Side-chain changes in a nanobody against carbon monoxide dehydrogenase

The starting design is a 120-residue nanobody modelled against a bacterial carbon monoxide dehydrogenase, possibly a single domain of it. Its CDR3 loop lies along target strands around R17 and F107, CDR1 and CDR2 meet the target loop at Q104, and CDR and framework residues surround the target's helical R137 and R140. All structures and binding changes here are computed predictions, with no measurement to confirm them.

Target sequence: MRVTDRLPIARHYACQRRVSSMQVQGSYRIPAPPQQVWEAFTDPHFVRQCLPGCQSFAPLGNDTYQATLEVGIASIKGVYTGRVAMEDKRPPFAYRLVVEGRSQLGFVKGIGDLTLQETAEKETEILVHGEVQVGGRIARVGQRILGSAAKMMMDRFFQKAIRLITAS

Starting nanobody: QVQLQESGGGLVQPGGSLRLSCAASGSISSLNSVGWYRQDPGKGRELVALIFNNGDTMYAGSVKGRFTISRDNAKNTVYLEMSSLKPEDTAVYYCNADRLIGEFDSDDFWGQGTQVTVSS

The predicted pose of the binder on its target:
């Protein structure tokens, strides 16, 4: 039997989608009543001061803001630009954050639900539950590293927020 | 659809130099970035260097100052100039390209790899 029509071994690397999703969660206790916490967290000037690496945070209208952040976390280091929107406000107890961002490495988008509960006189617990989607070279970093980065950025935000609230 | 073909790997002594090439079947200027990863057997692929469509570059810390990435748009080819090679640089080197699709989607493409061996 002749094997006369051997095709050359050609490998076509088909287009492969590079998108990854993960959940983030956090709980933070803030030494202030819910109304004070609400006013701080819905004030763009306060939020800007708490965002790690924030270079700008400018209003676009309808509770939407254009943001630029310099992220110093190794595998995702870079300048990220995008939008933050506050939705479904139920003062002083709940709102949703919708975030979108891009850098040379790729994109990130996410939704975070925040709830505020009074846990003691002049103390509020904020519960954060969110989902983040990443694409491009950001998705190649892996969910464990991305989850740690997201947690670190949330912790830095809330630690700064607590400091600002307690200093006033 | 983009196809990537690496070449230029081989055996070299410590302190030596090599140039890797990655030829693309389509225009590399339409891709977000092209670059190189390397892999030891049984380990994950690690980033070595990237060149972006605007010409910016990025390097892993372990190769910065020793490796240079560049591209030739006319030839649709990306190069990795490797100098001062160390035994630790021994790996299969893969070319990779990424494409951002719209605002919130992406894909990427891999070459088949080329072996670089640095031994005395």
């Amino acid at each position: 039997m002749r094997v006369t029509d051997r095709l050359p071994i050609a490998r076509h690397y088909a287009c492969q989608r590079r998108v990854s999703s993960m959940q983030v969660q956090g709980s933070y206790r803030i030494p202030a009543p819910p109304q004070q916490v609400w006013e701080a967290f819905t004030d763009p000037h306060f939020v800007r001061q708490c965002l790690p690496g924030c270079q700008s945070f400018a209003p676009l209208g309808n509770d939407t803001y254009q943001a630029t952040l310099e992220v110093g976390i190794a595998s995702i280091k870079g300048v990220y630009t995008g939008r933050v929107a506050m939705e479904d406000k139920r003062p002083p107890f709940a709102y949703r954050l919708v975030v979108e961002g891009r850098s040379q490495l790729g994109f990130v988008k996410g939704i975070g639900d925040l709830t505020l509960q009074e846990t003691a006189e002049k103390e509020t617990e904020i519960l954060v539950h969110g989902e983040v989607q990443v694409g491009g070279r950001i998705a190649r970093v892996g969910q464990r590293i991305l989850g740690s980065a997201a947690k670190m950025m949330m912790d830095r935000f809330f630690q700064k927020a607590i400091r600002l609230i307690t200093a006033s | 659809q983009v196809q990537l073909q690496e070449s230029g790997g081989g055996l070299v002594q410590p302190g030596g130099s090599l140039r890797l090439s990655c030829a693309a079947s389509g225009s590399i200027s339409s891709l977000n970035s092209v670059g190189w990863y390397r892999q030891d057997p049984g380990k994950g692929r690690e980033l070595v260097a990237l060149i972006f469509n605007n010409g910016d570059t990025m390097y892993a810390g372990s190769v910065k100052g020793r490796f240079t990435i560049s591209r030739d748009n006319a030839k649709n080819t990306v190069y990795l100039e490797m100098s001062s090679l160390k035994p630790e640089d021994t790996a299969v080197y893969y070319c990779n390209a990424d494409r951002l699709i719209g605002e919130f989607d992406s894909d990427d493409f891999w070459g088949q790899g080329t072996q670089v061996t640095v031994s005395s």

Numbering runs sequentially along each chain, without an antibody scheme. Each step changes one nanobody residue in the baseline, the best design so far, and is compared with that baseline.

In CDR3, D108 forms a salt bridge with target R140 and a backbone hydrogen bond with target Q16. What does D108Y do?

Result: A large predicted loss, and the variant cannot be placed reliably on the target. Tyrosine has no negative charge to offer the arginine, and its bulk may also disturb the backbone pairing.

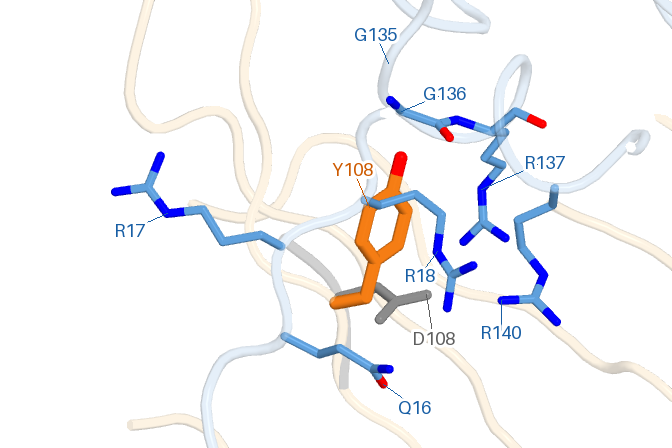
D108Y overlaid on the earlier pose near target Q16 and R140, with the old side chain gray, the new one orange and target residues blue. In every panel, a dashed line is a polar contact in that particular model; the description keeps to bonds found in a majority of the models.

The ring of F104, also in CDR3, rests against target E100, F107 and K109. How does F104G fare?

Result: It comes out far behind in the prediction, with no dependable binding position. Glycine removes the ring's contact surface and probably loosens the loop as well.

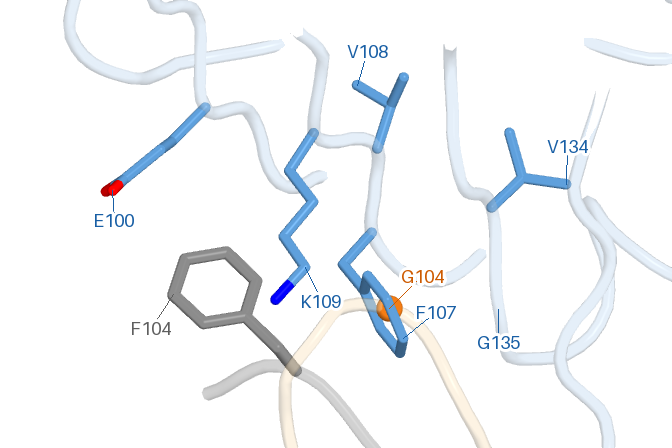
F104G overlaid on the earlier pose, with target E100, F107 and K109.

S106 in CDR3 pairs its backbone with target R18 and hydrogen bonds to the backbones of target R18 and G136. What follows from S106N?

Result: The variant is predicted to bind worse, and its placement is uncertain. Asparagine's longer polar group may be unable to reproduce serine's close bonds to the target backbone.

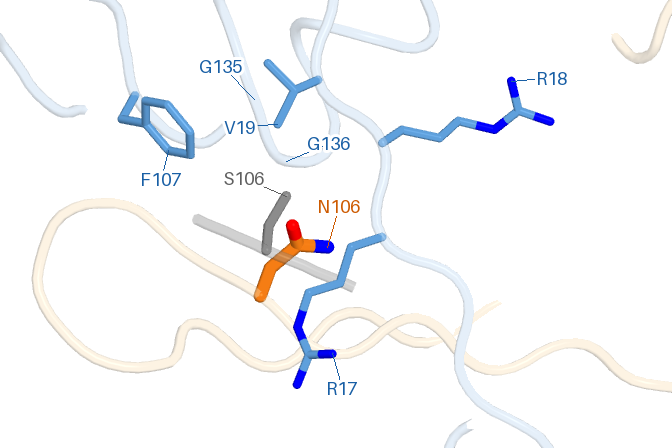
S106N beside target R18, F107 and G136.

Suppose the ring that meets target E100, F107 and K109 gains a hydroxyl. How does F104Y compare?

Result: This change is predicted to be damaging, and no trustworthy pose emerges. The hydroxyl may lack room or a partner, which would mean that being aromatic is not enough here.

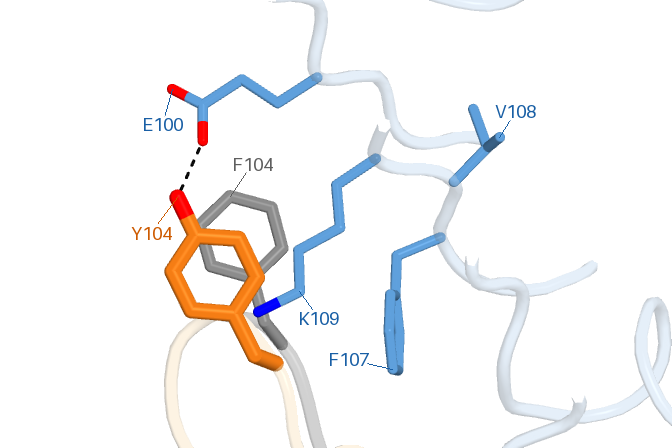
F104Y with target E100, F107 and K109.

L100 in CDR3 only grazes target R102, G106 and G136. What is the effect of L100W?

Result: A predicted gain, so W100 enters the baseline. The tryptophan lies against target R102, Q104 and G106, and nanobody D108 picks up contact with target R18. A broad, flat ring probably covers surface that leucine hardly reaches, helped by the lack of a side chain on the target glycine.

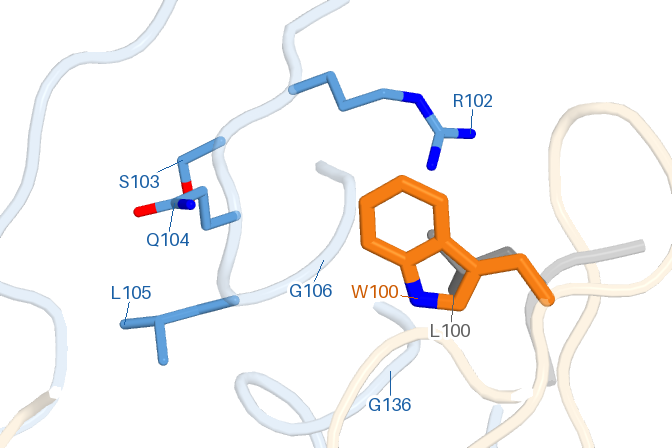
L100W near target R102, Q104 and G106.

In CDR2, L50 sits against target R137. What happens with its isomer, in L50I?

Result: The variant comes out behind in the prediction and has no well-defined pose. Isoleucine is similarly hydrophobic but branches nearer the backbone, so shape is the likely issue.

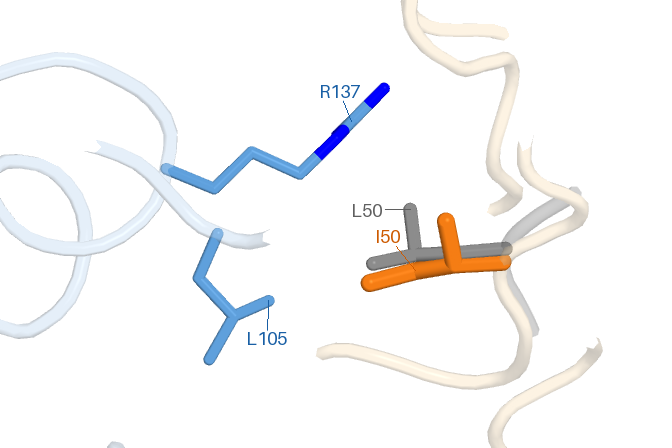
L50I next to target L105 and R137.

D98 in CDR3 touches target R137 and forms a salt bridge with it. How does D98Q turn out?

Result: It is predicted to bind far worse, and the model cannot settle on a position for it. Glutamine can hydrogen bond but is neutral and longer, suggesting that the arginine needs a short acidic partner here.

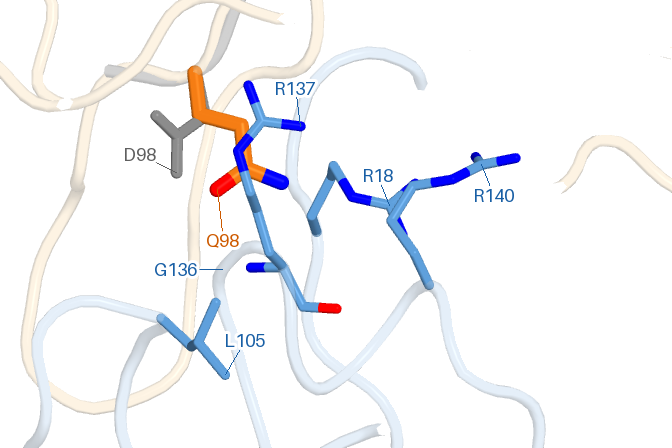
D98Q overlaid on the earlier pose, near target R137 and R140.

The leucine against target R137 can also be exchanged for an aromatic ring. What does L50F do?

Result: The predicted loss is large, with the binding geometry left unresolved. Together with the isoleucine result, this suggests a snug space that suits leucine's size and branching.

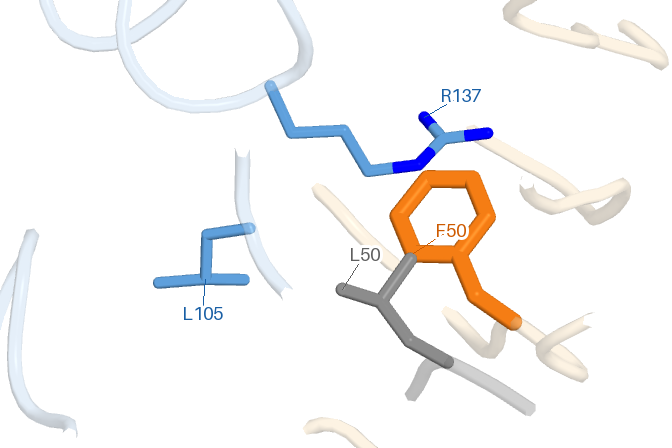
L50F next to target L105 and R137.

In the baseline, D107 of CDR3 leans on target Q16. D107E keeps the charge and lengthens the side chain by one carbon. How does it compare?

Result: It comes out ahead in the prediction, and E107 is carried forward. The glutamate only brushes target Q16 and R17, while nanobody D105 loses its packing against target R17. These contacts do not explain the gain.

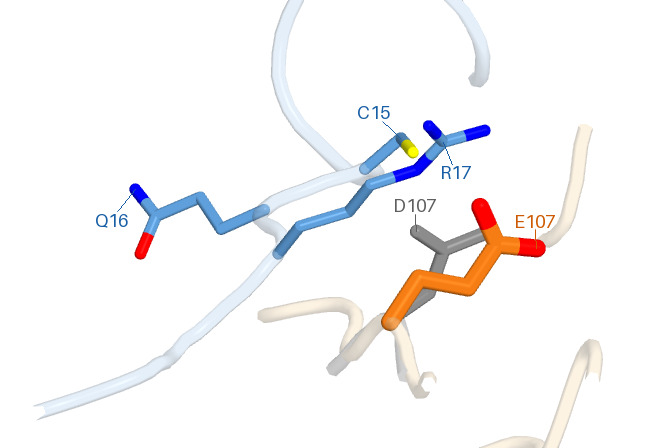
D107E alongside target C15, Q16 and R17.

D105 in CDR3 now makes only light contact with target R17 and F107. What comes of D105N?

Result: A predicted loss. The asparagine lightly touches target R17, V19 and F107, and nanobody S106 regains hydrogen bonds to the backbone of target R18. Giving up a negative charge near target R17 may outweigh those bonds.

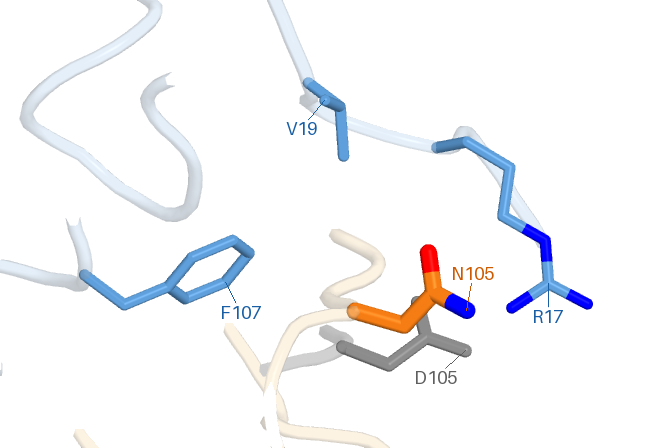
D105N with target R17, V19 and F107.

At the base of CDR3, N96 hydrogen bonds to target R137 through both backbone and side chain. What does N96D bring?

Result: The change is predicted to be advantageous and joins the baseline. D96 forms salt bridges with target R137 and R140, and the nanobody's framework Y37 gains a hydrogen bond to target R140. Aspartate keeps nearly the same shape while adding a charge that likely suits both arginines.

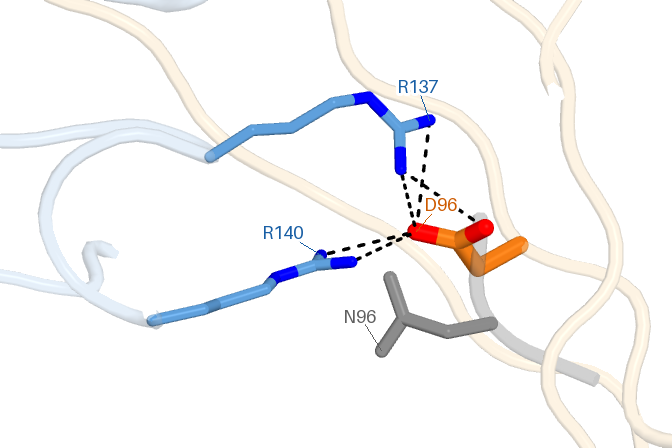
N96D with target R137 and R140.

In this baseline, D105 has a salt bridge with target R17. How does the longer acid of D105E fare?

Result: The variant is predicted to bind worse. E105 keeps the salt bridge and lies against target R17, while nanobody F104 trades contact with target G82 for target F107. The extra length may displace the neighbouring ring; with the asparagine result, it suggests that both charge and size matter.

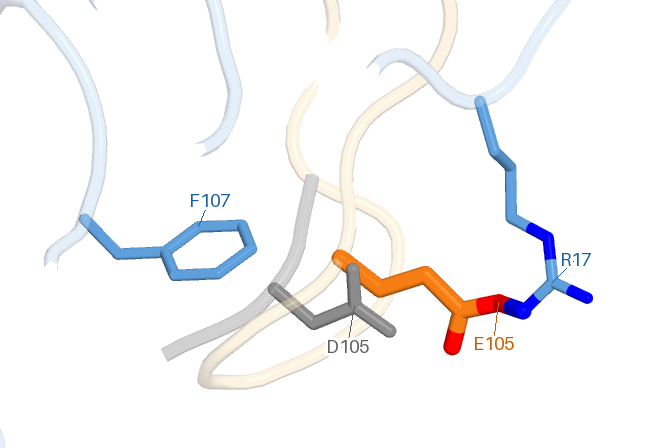
D105E near target R17 and F107.

W100 currently covers target R102, G106 and F107. What is the effect of W100A?

Result: It comes out far behind in the prediction. Alanine makes no lasting contact with the target, nanobody N32 loses its hydrogen bond to the backbone of target Q104, and nanobody F104 leaves target R83. The order of tryptophan over both leucine and alanine suggests that this patch rewards a large surface.

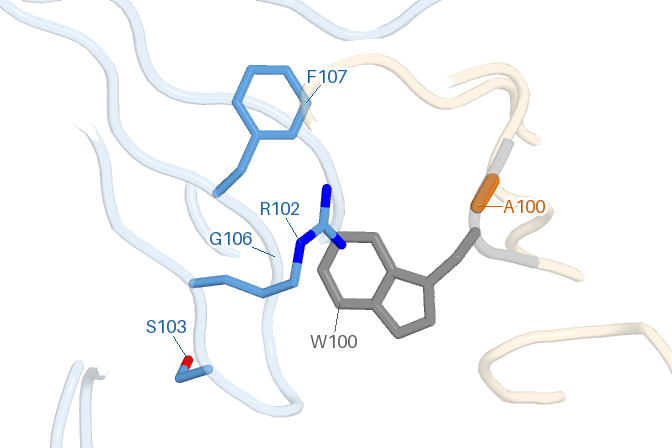
W100A with target R102, G106 and F107.

F104 now rests on target G82, R83, E100 and G101, with a backbone hydrogen bond to target K109. What does F104G do in this setting?

Result: Again the predicted loss is large. The nanobody shifts, and G104 merely skims target V19, F107, K109 and Q133. Nanobody D98 and S106 gain contacts, but N32 loses its bond to target Q104, Y37 its packing with target R140, and E103 its salt bridge with target R83. The ring appears to help hold the whole pose.

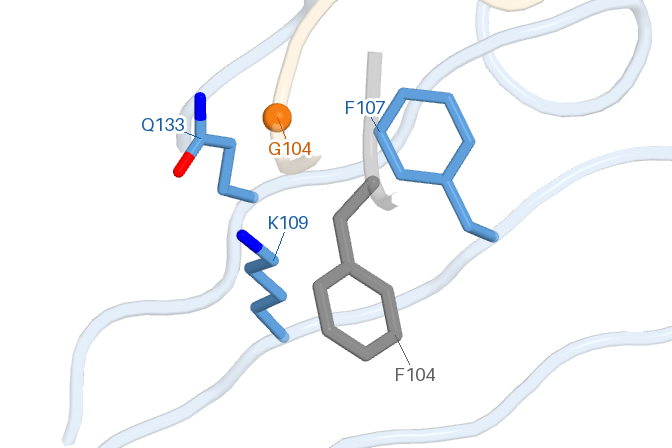
F104G near target F107, K109 and Q133, with the old binder overlaid on the new pose.

With the same ring lying on target G82, R83, E100 and G101, how does F104K compare?

Result: Lysine is predicted to be damaging. It makes only glancing contact with target V19, F107 and K109. Nanobody A97 gains a backbone hydrogen bond to target R140, and D98 packs closer to target G136 and R137 but loses its salt bridge; the N32 bond and Y37 packing also go. A flexible, positive chain is probably a poor substitute for a flat ring near target R83 and K109.

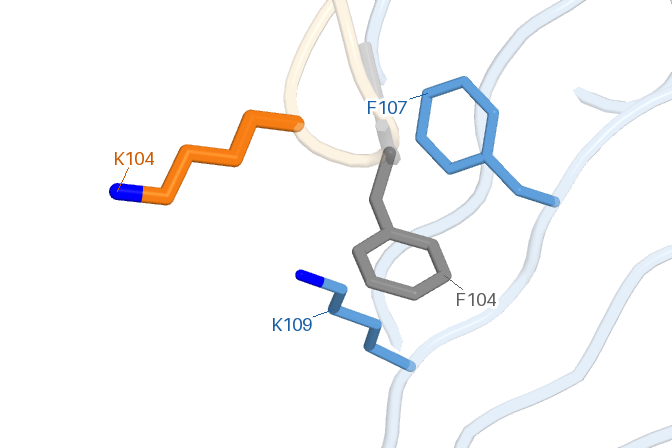
F104K near target F107 and K109, with the old binder overlaid on the new pose.

E103 in CDR3 forms a salt bridge with target R83, and its backbone hydrogen bonds to target R102. What follows from E103F?

Result: The variant is predicted to bind far worse. F103 keeps the backbone bond and lies against target R102, but the salt bridge is gone. Nanobody F104 moves from target G82 and R83 to F107 and K109, and W100 exchanges target F107 for Q104. The charge pair may help position both rings.

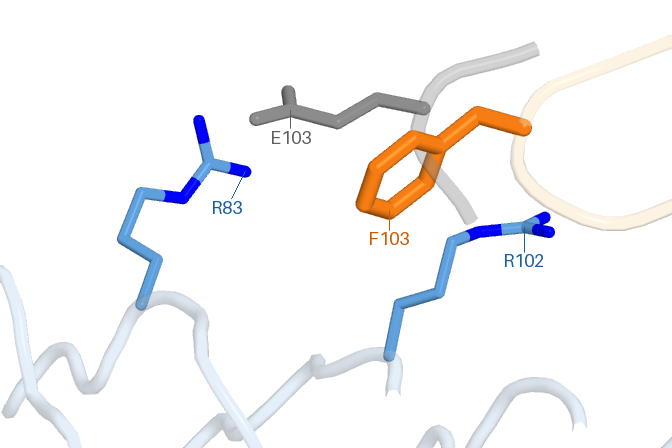
E103F with target R83 and R102.

D96 makes salt bridges with target R137 and R140. How does D96Y turn out?

Result: A large predicted loss, with no reliable arrangement of the complex. Tyrosine removes the charge and probably crowds a site that accommodates the smaller asparagine and aspartate.

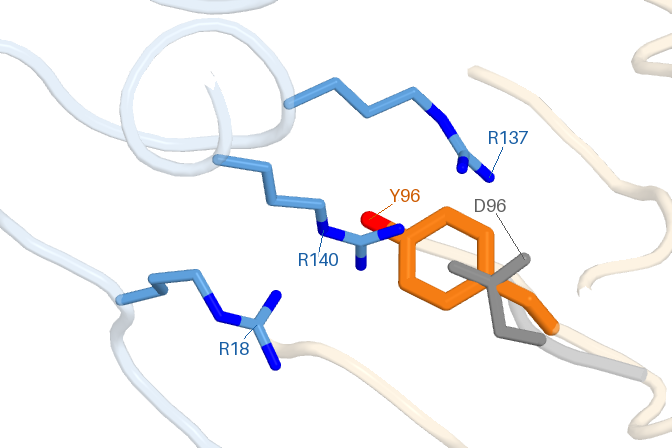
D96Y overlaid on the earlier pose, with target R18, R137 and R140.

In the present baseline, S106 has only faint contact with target R17, F107 and G136. What does S106I do?

Result: It is predicted to bind better and becomes the baseline. Isoleucine nestles against target F107, although nanobody D56 loses its hydrogen bond to target Q104 and D108 its salt bridge with target R18. With serine's earlier hydrogen bonds already absent, a nonpolar contact may come at little cost. Asparagine offers less nonpolar surface, and was tried while those bonds were intact.

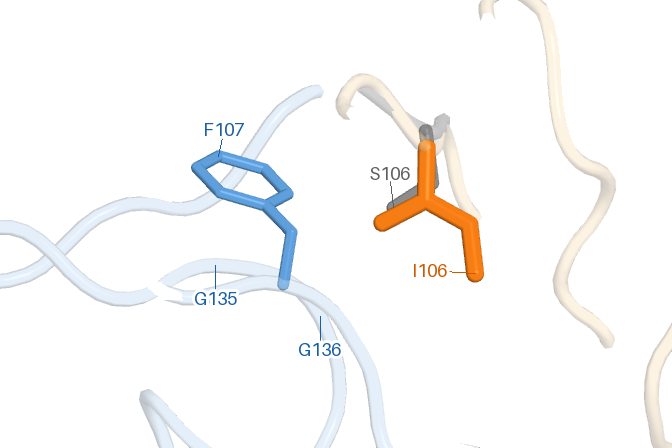
S106I near target F107, G135 and G136.

The best design overall is N96D+L100W+S106I+D107E. It comes out far ahead of the start in the prediction, and its interface is modelled with confidence.

Final nanobody: QVQLQESGGGLVQPGGSLRLSCAASGSISSLNSVGWYRQDPGKGRELVALIFNNGDTMYAGSVKGRFTISRDNAKNTVYLEMSSLKPEDTAVYYCDADRWIGEFDIEDFWGQGTQVTVSS

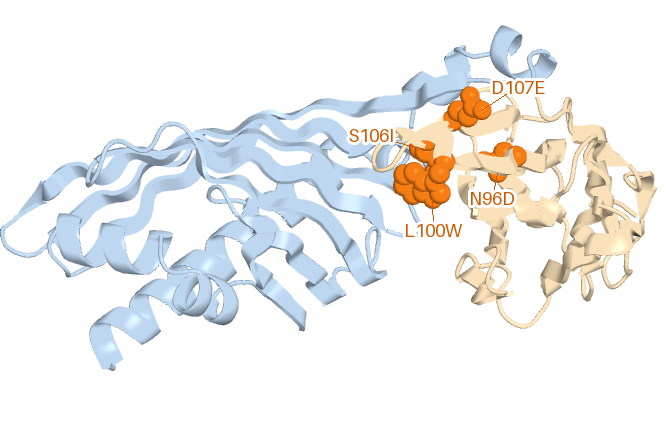
The whole final complex, with the target pale blue, the binder pale orange and side chains that differ from the start as orange spheres.

Against this arginine-rich surface, the predictions favor well-placed acids on the nanobody: D96 for target R137 and R140, D98 for R137, D108 for R140, E103 for R83 and D105 for R17. Length matters too, with aspartate preferred at nanobody position 105 and, for unclear reasons, glutamate at 107.

They also favor closely fitted nonpolar side chains: W100 over target R102, G106 and F107, F104 on target G82, R83 and E100 to R102, I106 against target F107, and L50 against target R137. Nanobody N32, S33, Y37, F52, N54, F109 and W110 contribute modelled contacts, but no step tests them.

The changes to avoid, according to the predictions, are neutralizing the salt-bridging acids, even with an amide or a ring, shrinking the aromatic side chains at nanobody positions 100 and 104, putting tyrosine or lysine at 104 or asparagine at 106, and replacing L50 with isoleucine or phenylalanine.